Mutational analysis of a nanobody designed against ArsC2

The target is the archaeal arsenate-mycothiol transferase ArsC2.

Target sequence: MKKVLFICVHNSCRSQMAEGFGRALGKNLIEVRSGGTEEGHQVDPLAIEVMKDKGIDISNHVSKEVDSWDWADRLIVMGCDAEESCPALFVPKLENWDLDNPKGKQMDEYRRVRDLIEEKVRELIEEEKKG

Starting nanobody sequence: QVQLVESGGGLVQAGGSLRLSCAASRSISNVLYVGWYRQAPGKQRELVADILGGSTIDYADSVKGRFTIARDNAKNTAYLQMNSLKPEDTAVYYCNAILLNSRLQDLWGQGTQVTVSS

Here is the predicted structure of the unmutated complex.
């Protein structure tokens, strides 16, 4: 079973939504975790709300720093908040979805980013079905 | 803005040791990746050793058992300890760091020459 780690700085929003979709949609195909590059705080309440609208409960998720990077077969960074495109990386197992950060924005932005994450997770699952 | 500065290169006889340092010009946090690469004349740049996150270390087969990568987060510095040096280790050595802050930044140093004489 392919092991996928979703990463953002705080592990409070985008990576938590990705974990939620990965568990719900990828059951028996992928094993998913999420984590941050910083010490965790709490899952974003607006992320919990928009995920609940999709029938996925992430309210019990824990915002945490990654402690085992070698567990994953694929490492997926949610995105950079740069004014320019994220630079190319030489680390082959490190992928970047380049998603906007909805933190501090209106609920419509949370929904938009949620829907992009769902699409990305479904694409990931289709890739893993084909082998 | 943030720059990586390599030091510790130079000329050494085969069998000798060098310790390369890679220091950030400013305090940095959220370092996702640190890597040492090298490029010999007429060859492509190749990975020597890297650290993903805080603890996942990998080495090129040609340097395993001879080189050790480490990082000191308090000093914003990465090290490459190179023991049992061989003439084929002669190259320019580059430091790479990838930061995940509000921006994803891919930083490279200008390189330091290592020359191993037989």
């Amino acid at each position: 079973m392919k092991k996928v780690l979703f990463i953002c700085v705080h592990n409070s929003c985008r990576s938590q939504m990705a974990e939620g979709f990965g568990r719900a949609l990828g059951k028996n195909l992928i094993e998913v975790r999420s984590g941050g590059t910083e010490e965790g705080h709490q899952v974003d309440p607006l992320a919990i709300e928009v995920m609940k609208d999709k029938g996925i409960d992430i309210s019990n998720h824990v915002s945490k720093e990654v402690d085992s990077w070698d567990w994953a077969d694929r490492l997926i960074v949610m995105g950079c908040d740069a004014e320019e495109s994220c630079p190319a990386l030489f680390v082959p197992k490190l992928e970047n979805w380049d998603l906007d950060n909805p933190k501090g924005k209106q609920m419509d932005e949370y929904r938009r980013v949620r829907d992009l994450i769902e699409e990305k997770v479904r694409e990931l699952i289709e890739e893993e079905k084909k082998g | 803005q943030v720059q990586l500065v390599e030091s510790g290169g130079g000329l050494v006889q085969a069998g000798g040791s060098l310790r390369l340092s890679c220091a950030a010009s400013r305090s940095i946090s959220n370092v996702l990746y640190v890597g040492w690469y090298r490029q010999a004349p007429g060859k492509q740049r190749e990975l020597v050793a890297d650290i993903l996150g805080g603890s996942t270390i990998d080495y090129a087969d040609s340097v395993k058992g001879r080189f050790t990568i480490a990082r000191d987060n308090a000093k914003n510095t990465a090290y490459l300890q190179m023991n049992s040096l061989k003439p084929e280790d002669t190259a320019v050595y580059y430091c790479n760091a990838i930061l995940l802050n509000s921006r994803l930044q891919d930083l490279w140093g200008q390189g330091t020459q290592v020359t191993v004489s037989s």

All structures and binding effects described here are computed and await testing by experiment.

Arg103Phe + Asp106Glu is predicted to be neutral. In CDR3, Arg103 has no stable partner, and the phenylalanine only grazes target Cys80 and Pro87. Glu106 exchanges the aspartate's packing on target Pro87 for marginal contact with Ala88 and Phe90. The starting design remains the reference, the best design so far and the parent of the next variant.

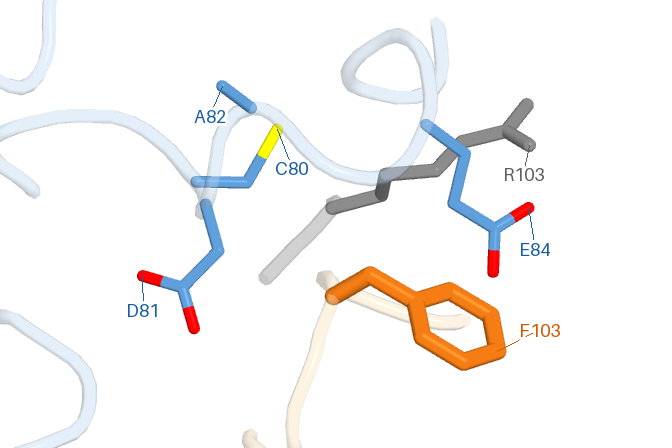
Arg103Phe near target Cys80 and Glu84, with the old side chain gray, the new one orange and target residues blue. Throughout, dashed lines are the polar contacts of just the one model drawn; the text counts only contacts that most of the models share.

Gly53Glu + Leu104Ile is predicted to be deleterious. In the reference, Gly53 of CDR2 brushes target Trp69, and Leu104 of CDR3 brushes target Cys86 and Pro87. The variant cannot be placed reliably on the target, and these light contacts do not explain the loss.

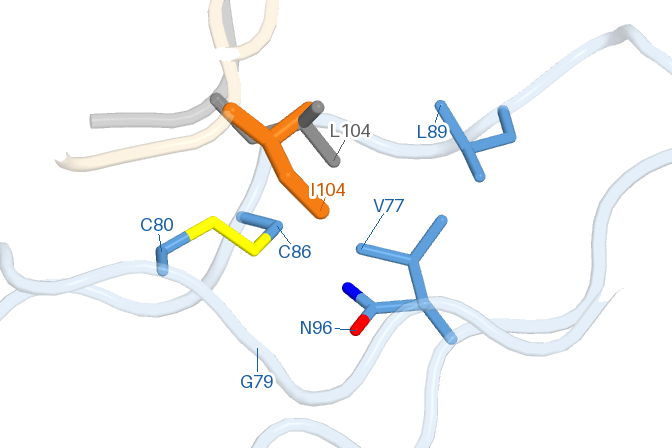
Leu104Ile with target Val77, Cys80, Cys86 and Leu89.

Asn30Glu + Leu52Phe also gives a predicted loss. Asn30 of CDR1 has no persistent contact, whereas Leu52 of CDR2 rests against target Leu75. A rigid ring may fit there less well than leucine, but the variant's binding mode is uncertain and the added charge could also matter.

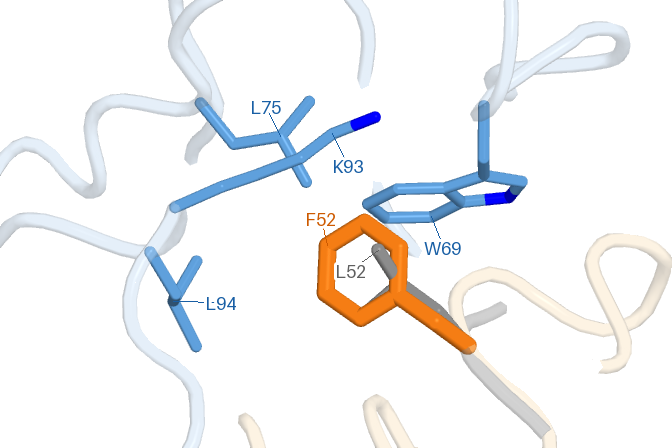
Leu52Phe, superimposed on the reference pose, with target Trp69, Leu75 and Lys93.

Gly54Asp + Leu100Phe is predicted to boost binding greatly and becomes the reference. In CDR3, Leu100 packs only on target Thr37, whereas Phe100 also reaches Ile7, Cys8 and Val77, a nonpolar strand surface suited to a broad ring. In CDR2, a glancing contact with target Trp69 gives way to a backbone hydrogen bond between Asp54 and target Asp70, despite their like charges. The nanobody shifts, its Ser55 also hydrogen-bonds to Asp70, and its Tyr33 meets target Leu94. Either mutation, or both, may account for the gain.

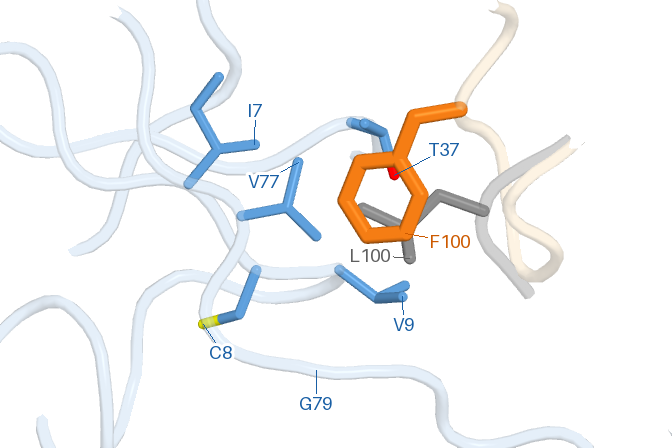
Leu100Phe with target Ile7, Cys8, Thr37 and Val77.

Thr56Glu + Phe100Ile is predicted to be severely damaging, and no dependable complex emerges. The shorter, branched isoleucine probably cannot cover the surface under Phe100. In CDR2, Thr56 lies at the edge of target Asp70 and Ala72, where a glutamate could be repelled.

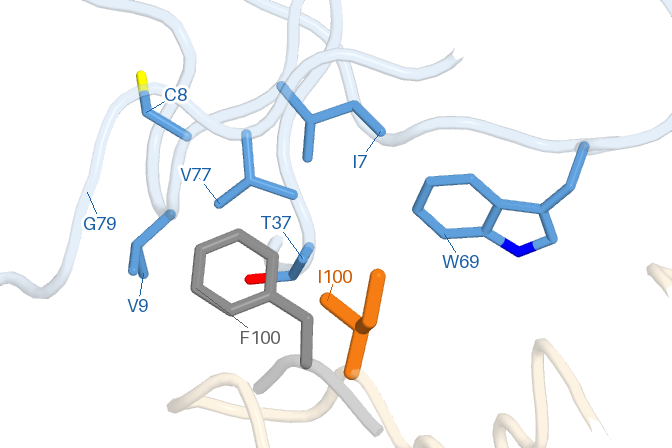
Phe100Ile with target Ile7, Cys8, Thr37 and Val77.

A large predicted loss likewise follows Leu52Trp + Asp54Arg. Leu52 sits against target Leu75 and Lys93, and Asp54 bonds to target Asp70. Two much larger residues may crowd this part of CDR2, although the variant has no trustworthy pose in which to check this.

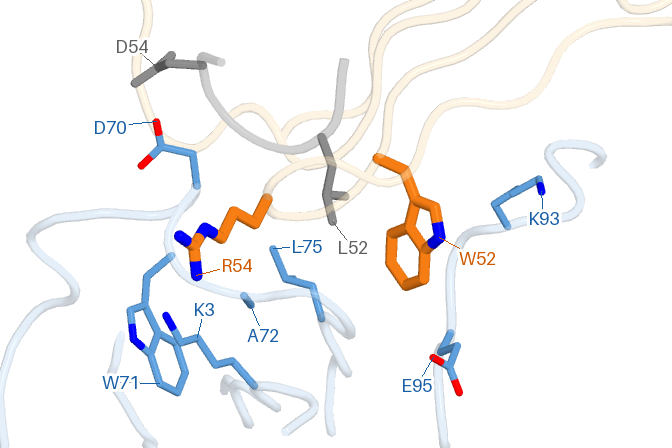
Leu52Trp + Asp54Arg with target Asp70, Leu75 and Lys93.

Ile98Pro + Phe100Leu is predicted to be very harmful and leaves the nanobody's placement unresolved. Ile98 of CDR3 packs against target Leu89 and Leu94. Proline removes a backbone hydrogen-bond donor and may distort the loop, while the return to leucine removes the ring that spans target Ile7 and Val77.

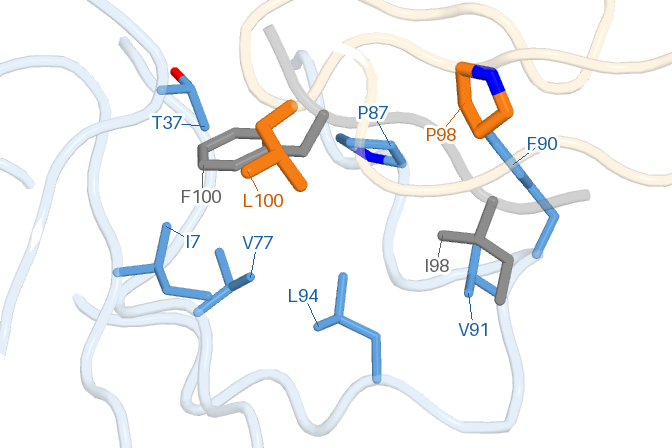
Ile98Pro + Phe100Leu with target Ile7, Val77, Phe90 and Leu94.

Tyr33Ile + Asp54Glu is predicted to diminish binding. In CDR1, Ile33 retains the tyrosine's contacts with target Val91 and Leu94, but Glu54 loses the backbone hydrogen bond to target Asp70. Nanobody Thr56 bonds to Asp70 instead, and Phe100 gains target Val9. These additions apparently fail to offset the losses, which include the packing of Leu32 on target Leu94 and of Ile98 on target Leu89.

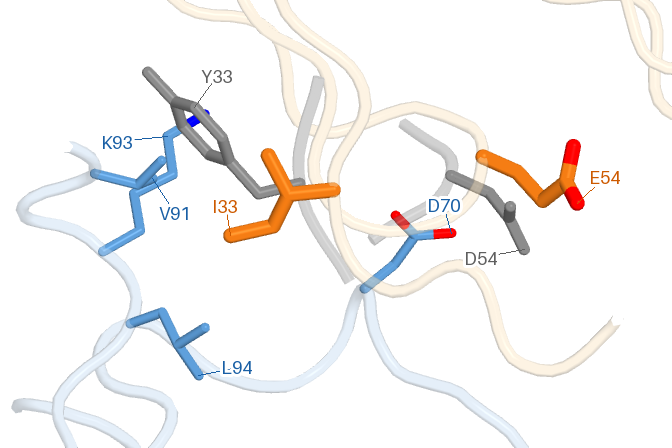
Tyr33Ile + Asp54Glu with target Asp70, Val91 and Leu94.

Asn30Lys + Val31Gln, both in CDR1, is predicted to be deleterious. Where Asn30 only skims target Thr37 and Trp69, lysine forms a hydrogen bond to the Thr37 backbone and a salt bridge with target Glu65. Gln31 gives up the valine's faint contact with Trp69, nanobody Leu32 leaves target Leu75, and nanobody Asp50 loses its salt bridge with target Lys93. The decisive change is unclear, but new polar bonds evidently do not guarantee improvement.

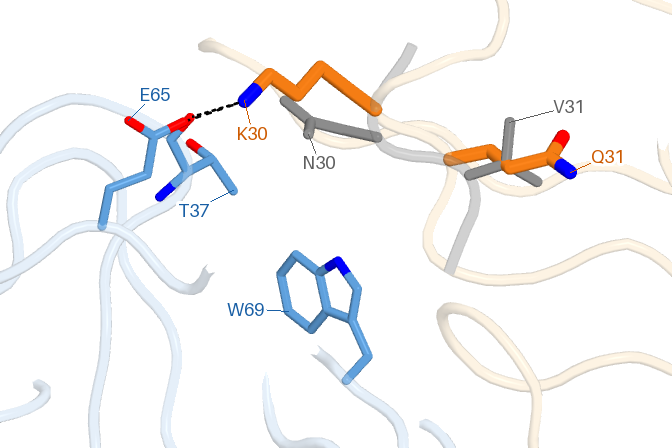
Asn30Lys + Val31Gln with target Thr37, Glu65 and Trp69.

Thr56Lys + Asp106Val is predicted to be advantageous and is carried forward as the reference. Unlike the loosely engaged threonine, Lys56 lies against target Asp70 and forms a salt bridge with Asp73, complementing this acidic loop. Asp106 packs on target Leu89, whereas Val106 meets Pro87 and Phe90, plausibly a better match because it takes a charge away from a hydrophobic surface. The same Leu32 and Asp50 contacts disappear as in the preceding variant, so they seem dispensable.

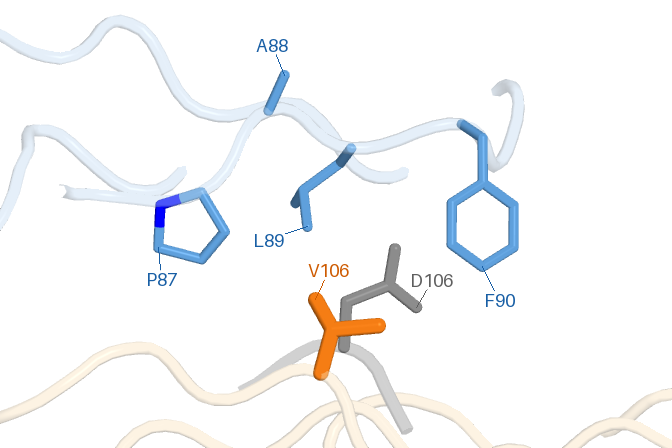
Asp106Val with target Pro87, Leu89 and Phe90.

Gly53Asn + Lys56Met brings a large predicted loss, with no well-defined binding mode. Methionine is about as long as lysine but cannot form the salt bridge with target Asp73. Gly53 lies near target Trp69, Asp70 and Leu75, where there may be little room for a side chain.

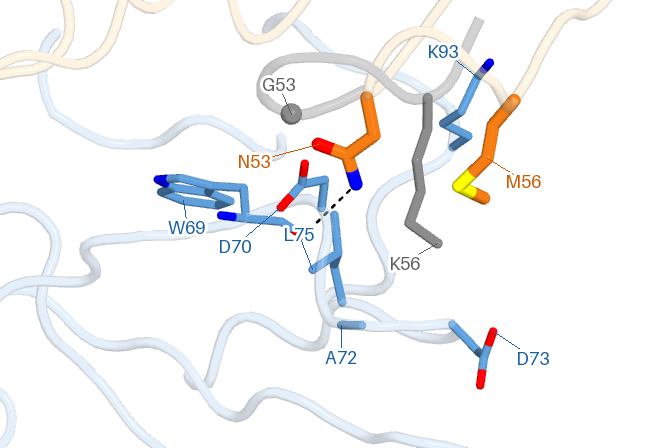
Gly53Asn + Lys56Met with target Trp69, Asp70, Asp73 and Leu75.

Ile28Val + Tyr33His is predicted to be beneficial and replaces the reference. Neither residue at CDR1 position 28 engages the target steadily, and His33 keeps target Val91 while releasing Leu94. The added contacts arise elsewhere: Lys56 hydrogen-bonds to the target backbone at Asp70 and Ala72, and Ile98 reaches target Phe90. The effect may therefore be indirect, with a less bulky CDR1 letting the other loops settle.

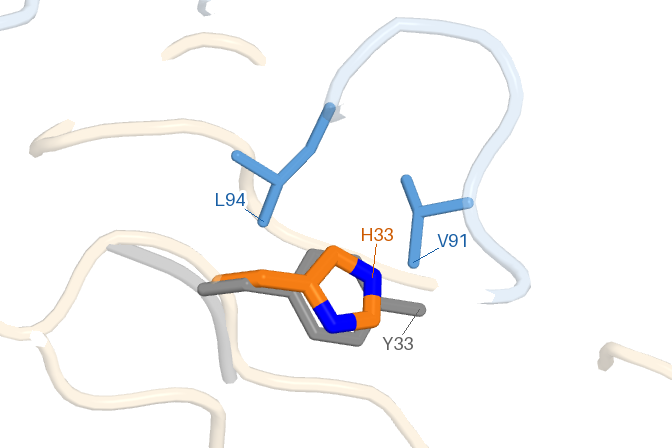
Tyr33His with target Val91 and Leu94.

His33Trp + Asp54His is predicted to be strongly damaging. Trp33 adds target Pro92 to the Val91 contact, and His54 keeps the backbone bond to target Asp70 without the like charge. However, the nanobody moves. Its Leu32 and Ile98 gain target Val91 and its Phe100 gains target Trp69, but framework Tyr37 parts from target Phe90 and Lys56 loses its bonds to the target backbone. This rearrangement seems to outweigh the locally attractive changes.

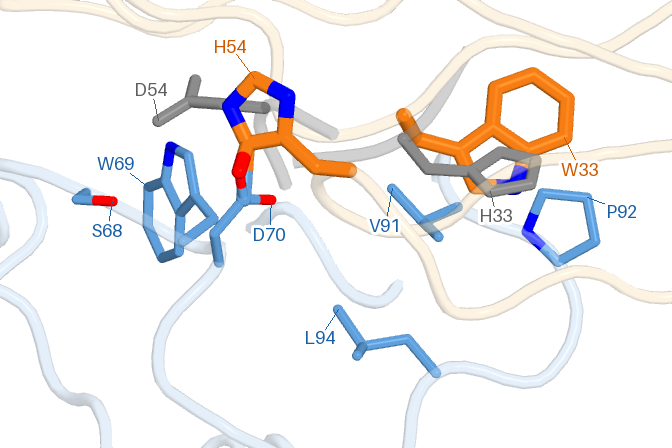
His33Trp + Asp54His with target Asp70, Val91 and Pro92.

Phe100Met + Asn101Ser is predicted to diminish binding sharply. Met100 preserves much of the ring's packing and makes a backbone hydrogen bond to target Thr37, but misses Val77. Ser101 loses the asparagine's backbone bond to Thr37 and merely grazes target Val9 and Glu38. Although Val106 gains target Ser85, nanobody Tyr37 and Ile98 both leave target Phe90, and Lys56 loses its bond to the Asp70 backbone, suggesting that the disturbance spreads across the interface.

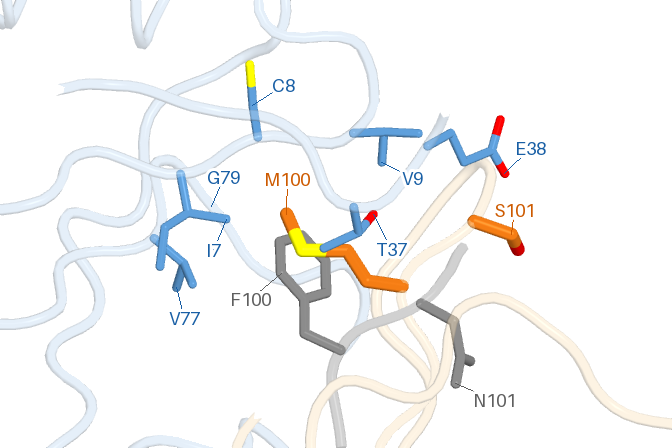
Phe100Met + Asn101Ser with target Val9, Thr37, Glu38 and Val77.

For Leu32Ile + Phe100Leu, the predicted loss is again large. In CDR1, Ile32 holds target Trp69 but not Leu94. Leu100 gains a backbone bond to target Thr37 but no longer reaches Ile7, and both Asp54 and Lys56 lose hydrogen bonds to target Asp70. Both replacements are hydrophobic, so side-chain shape probably matters as well as nonpolar character.

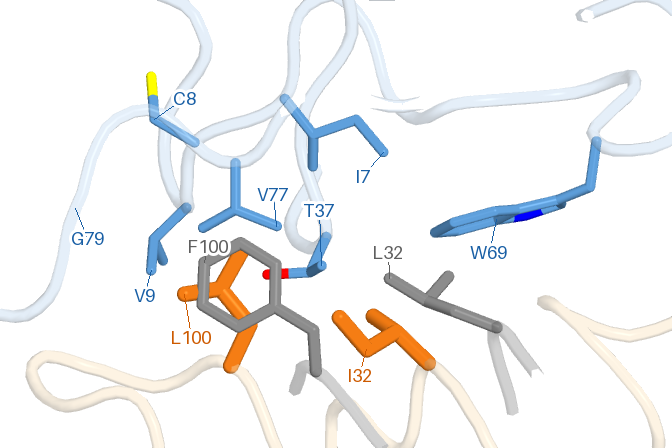
Leu32Ile + Phe100Leu with target Ile7, Thr37, Trp69 and Val77.

Leu52Ser + Leu104Phe is predicted to be highly deleterious, and the variant yields no credible pose. Serine is probably too small and polar to replace Leu52 against target Leu75 and Lys93. Leu104 is by now surrounded by the target's Val77, Cys80, Pro87, Leu89 and Asn96, which may leave too little space for a ring.

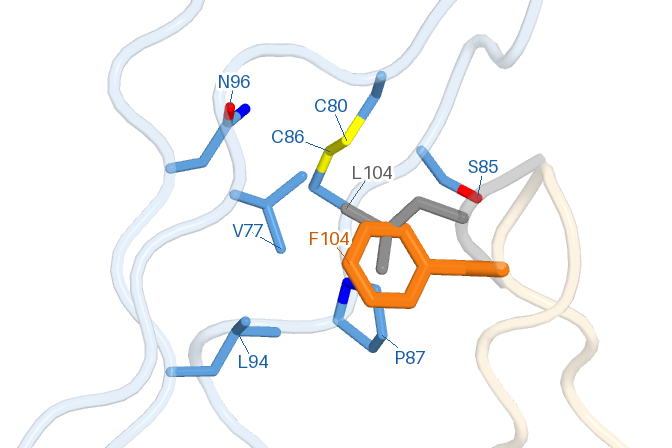
Leu104Phe with target Val77, Cys80, Pro87 and Asn96.

The best design overall carries Ile28Val + Tyr33His + Gly54Asp + Thr56Lys + Leu100Phe + Asp106Val. Its interface is modelled with confidence, and it is predicted to bind far better than the starting nanobody.

Final sequence: QVQLVESGGGLVQAGGSLRLSCAASRSVSNVLHVGWYRQAPGKQRELVADILGDSKIDYADSVKGRFTIARDNAKNTAYLQMNSLKPEDTAVYYCNAILFNSRLQVLWGQGTQVTVSS

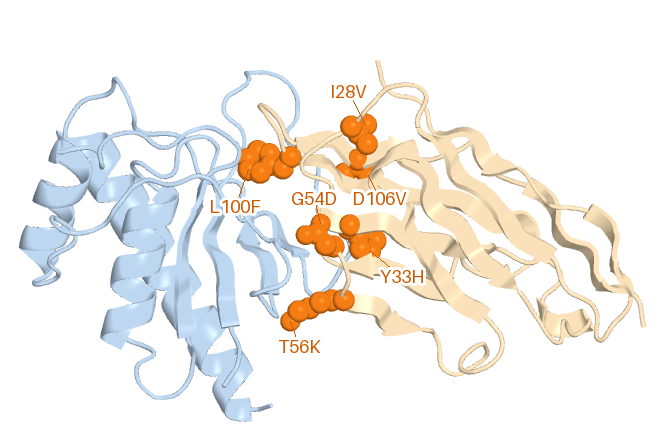
The final complex, with ArsC2 pale blue, the nanobody pale orange and side chains that differ from the start as orange spheres.

The predictions favor a nanobody that covers the target's hydrophobic surface with CDR3 and its acidic loop with CDR2, although every mutation is tested in a pair and individual preferences are inferred. In CDR3, they favor phenylalanine at 100 to span target Ile7 to Val9, Thr37 and Val77. Aliphatic residues suit 98, 104 and 106, around target Pro87, Leu89 and Phe90, with framework Tyr37 and Trp108 also resting on Phe90. In CDR2, they favor leucine at 52, glycine at 53, Asp54 and Ser55 for hydrogen bonds to target Asp70, and a positive charge at 56 facing target Asp73. In CDR1, they favor Leu32 against target Trp69 and Leu94, and a compact histidine at 33 against target Val91. They weigh against nonaromatic residues at 100, proline at 98, glutamate or methionine at 56, larger residues at 53 or 54, tryptophan at 33, and replacement of the leucines at 32, 52 and 104.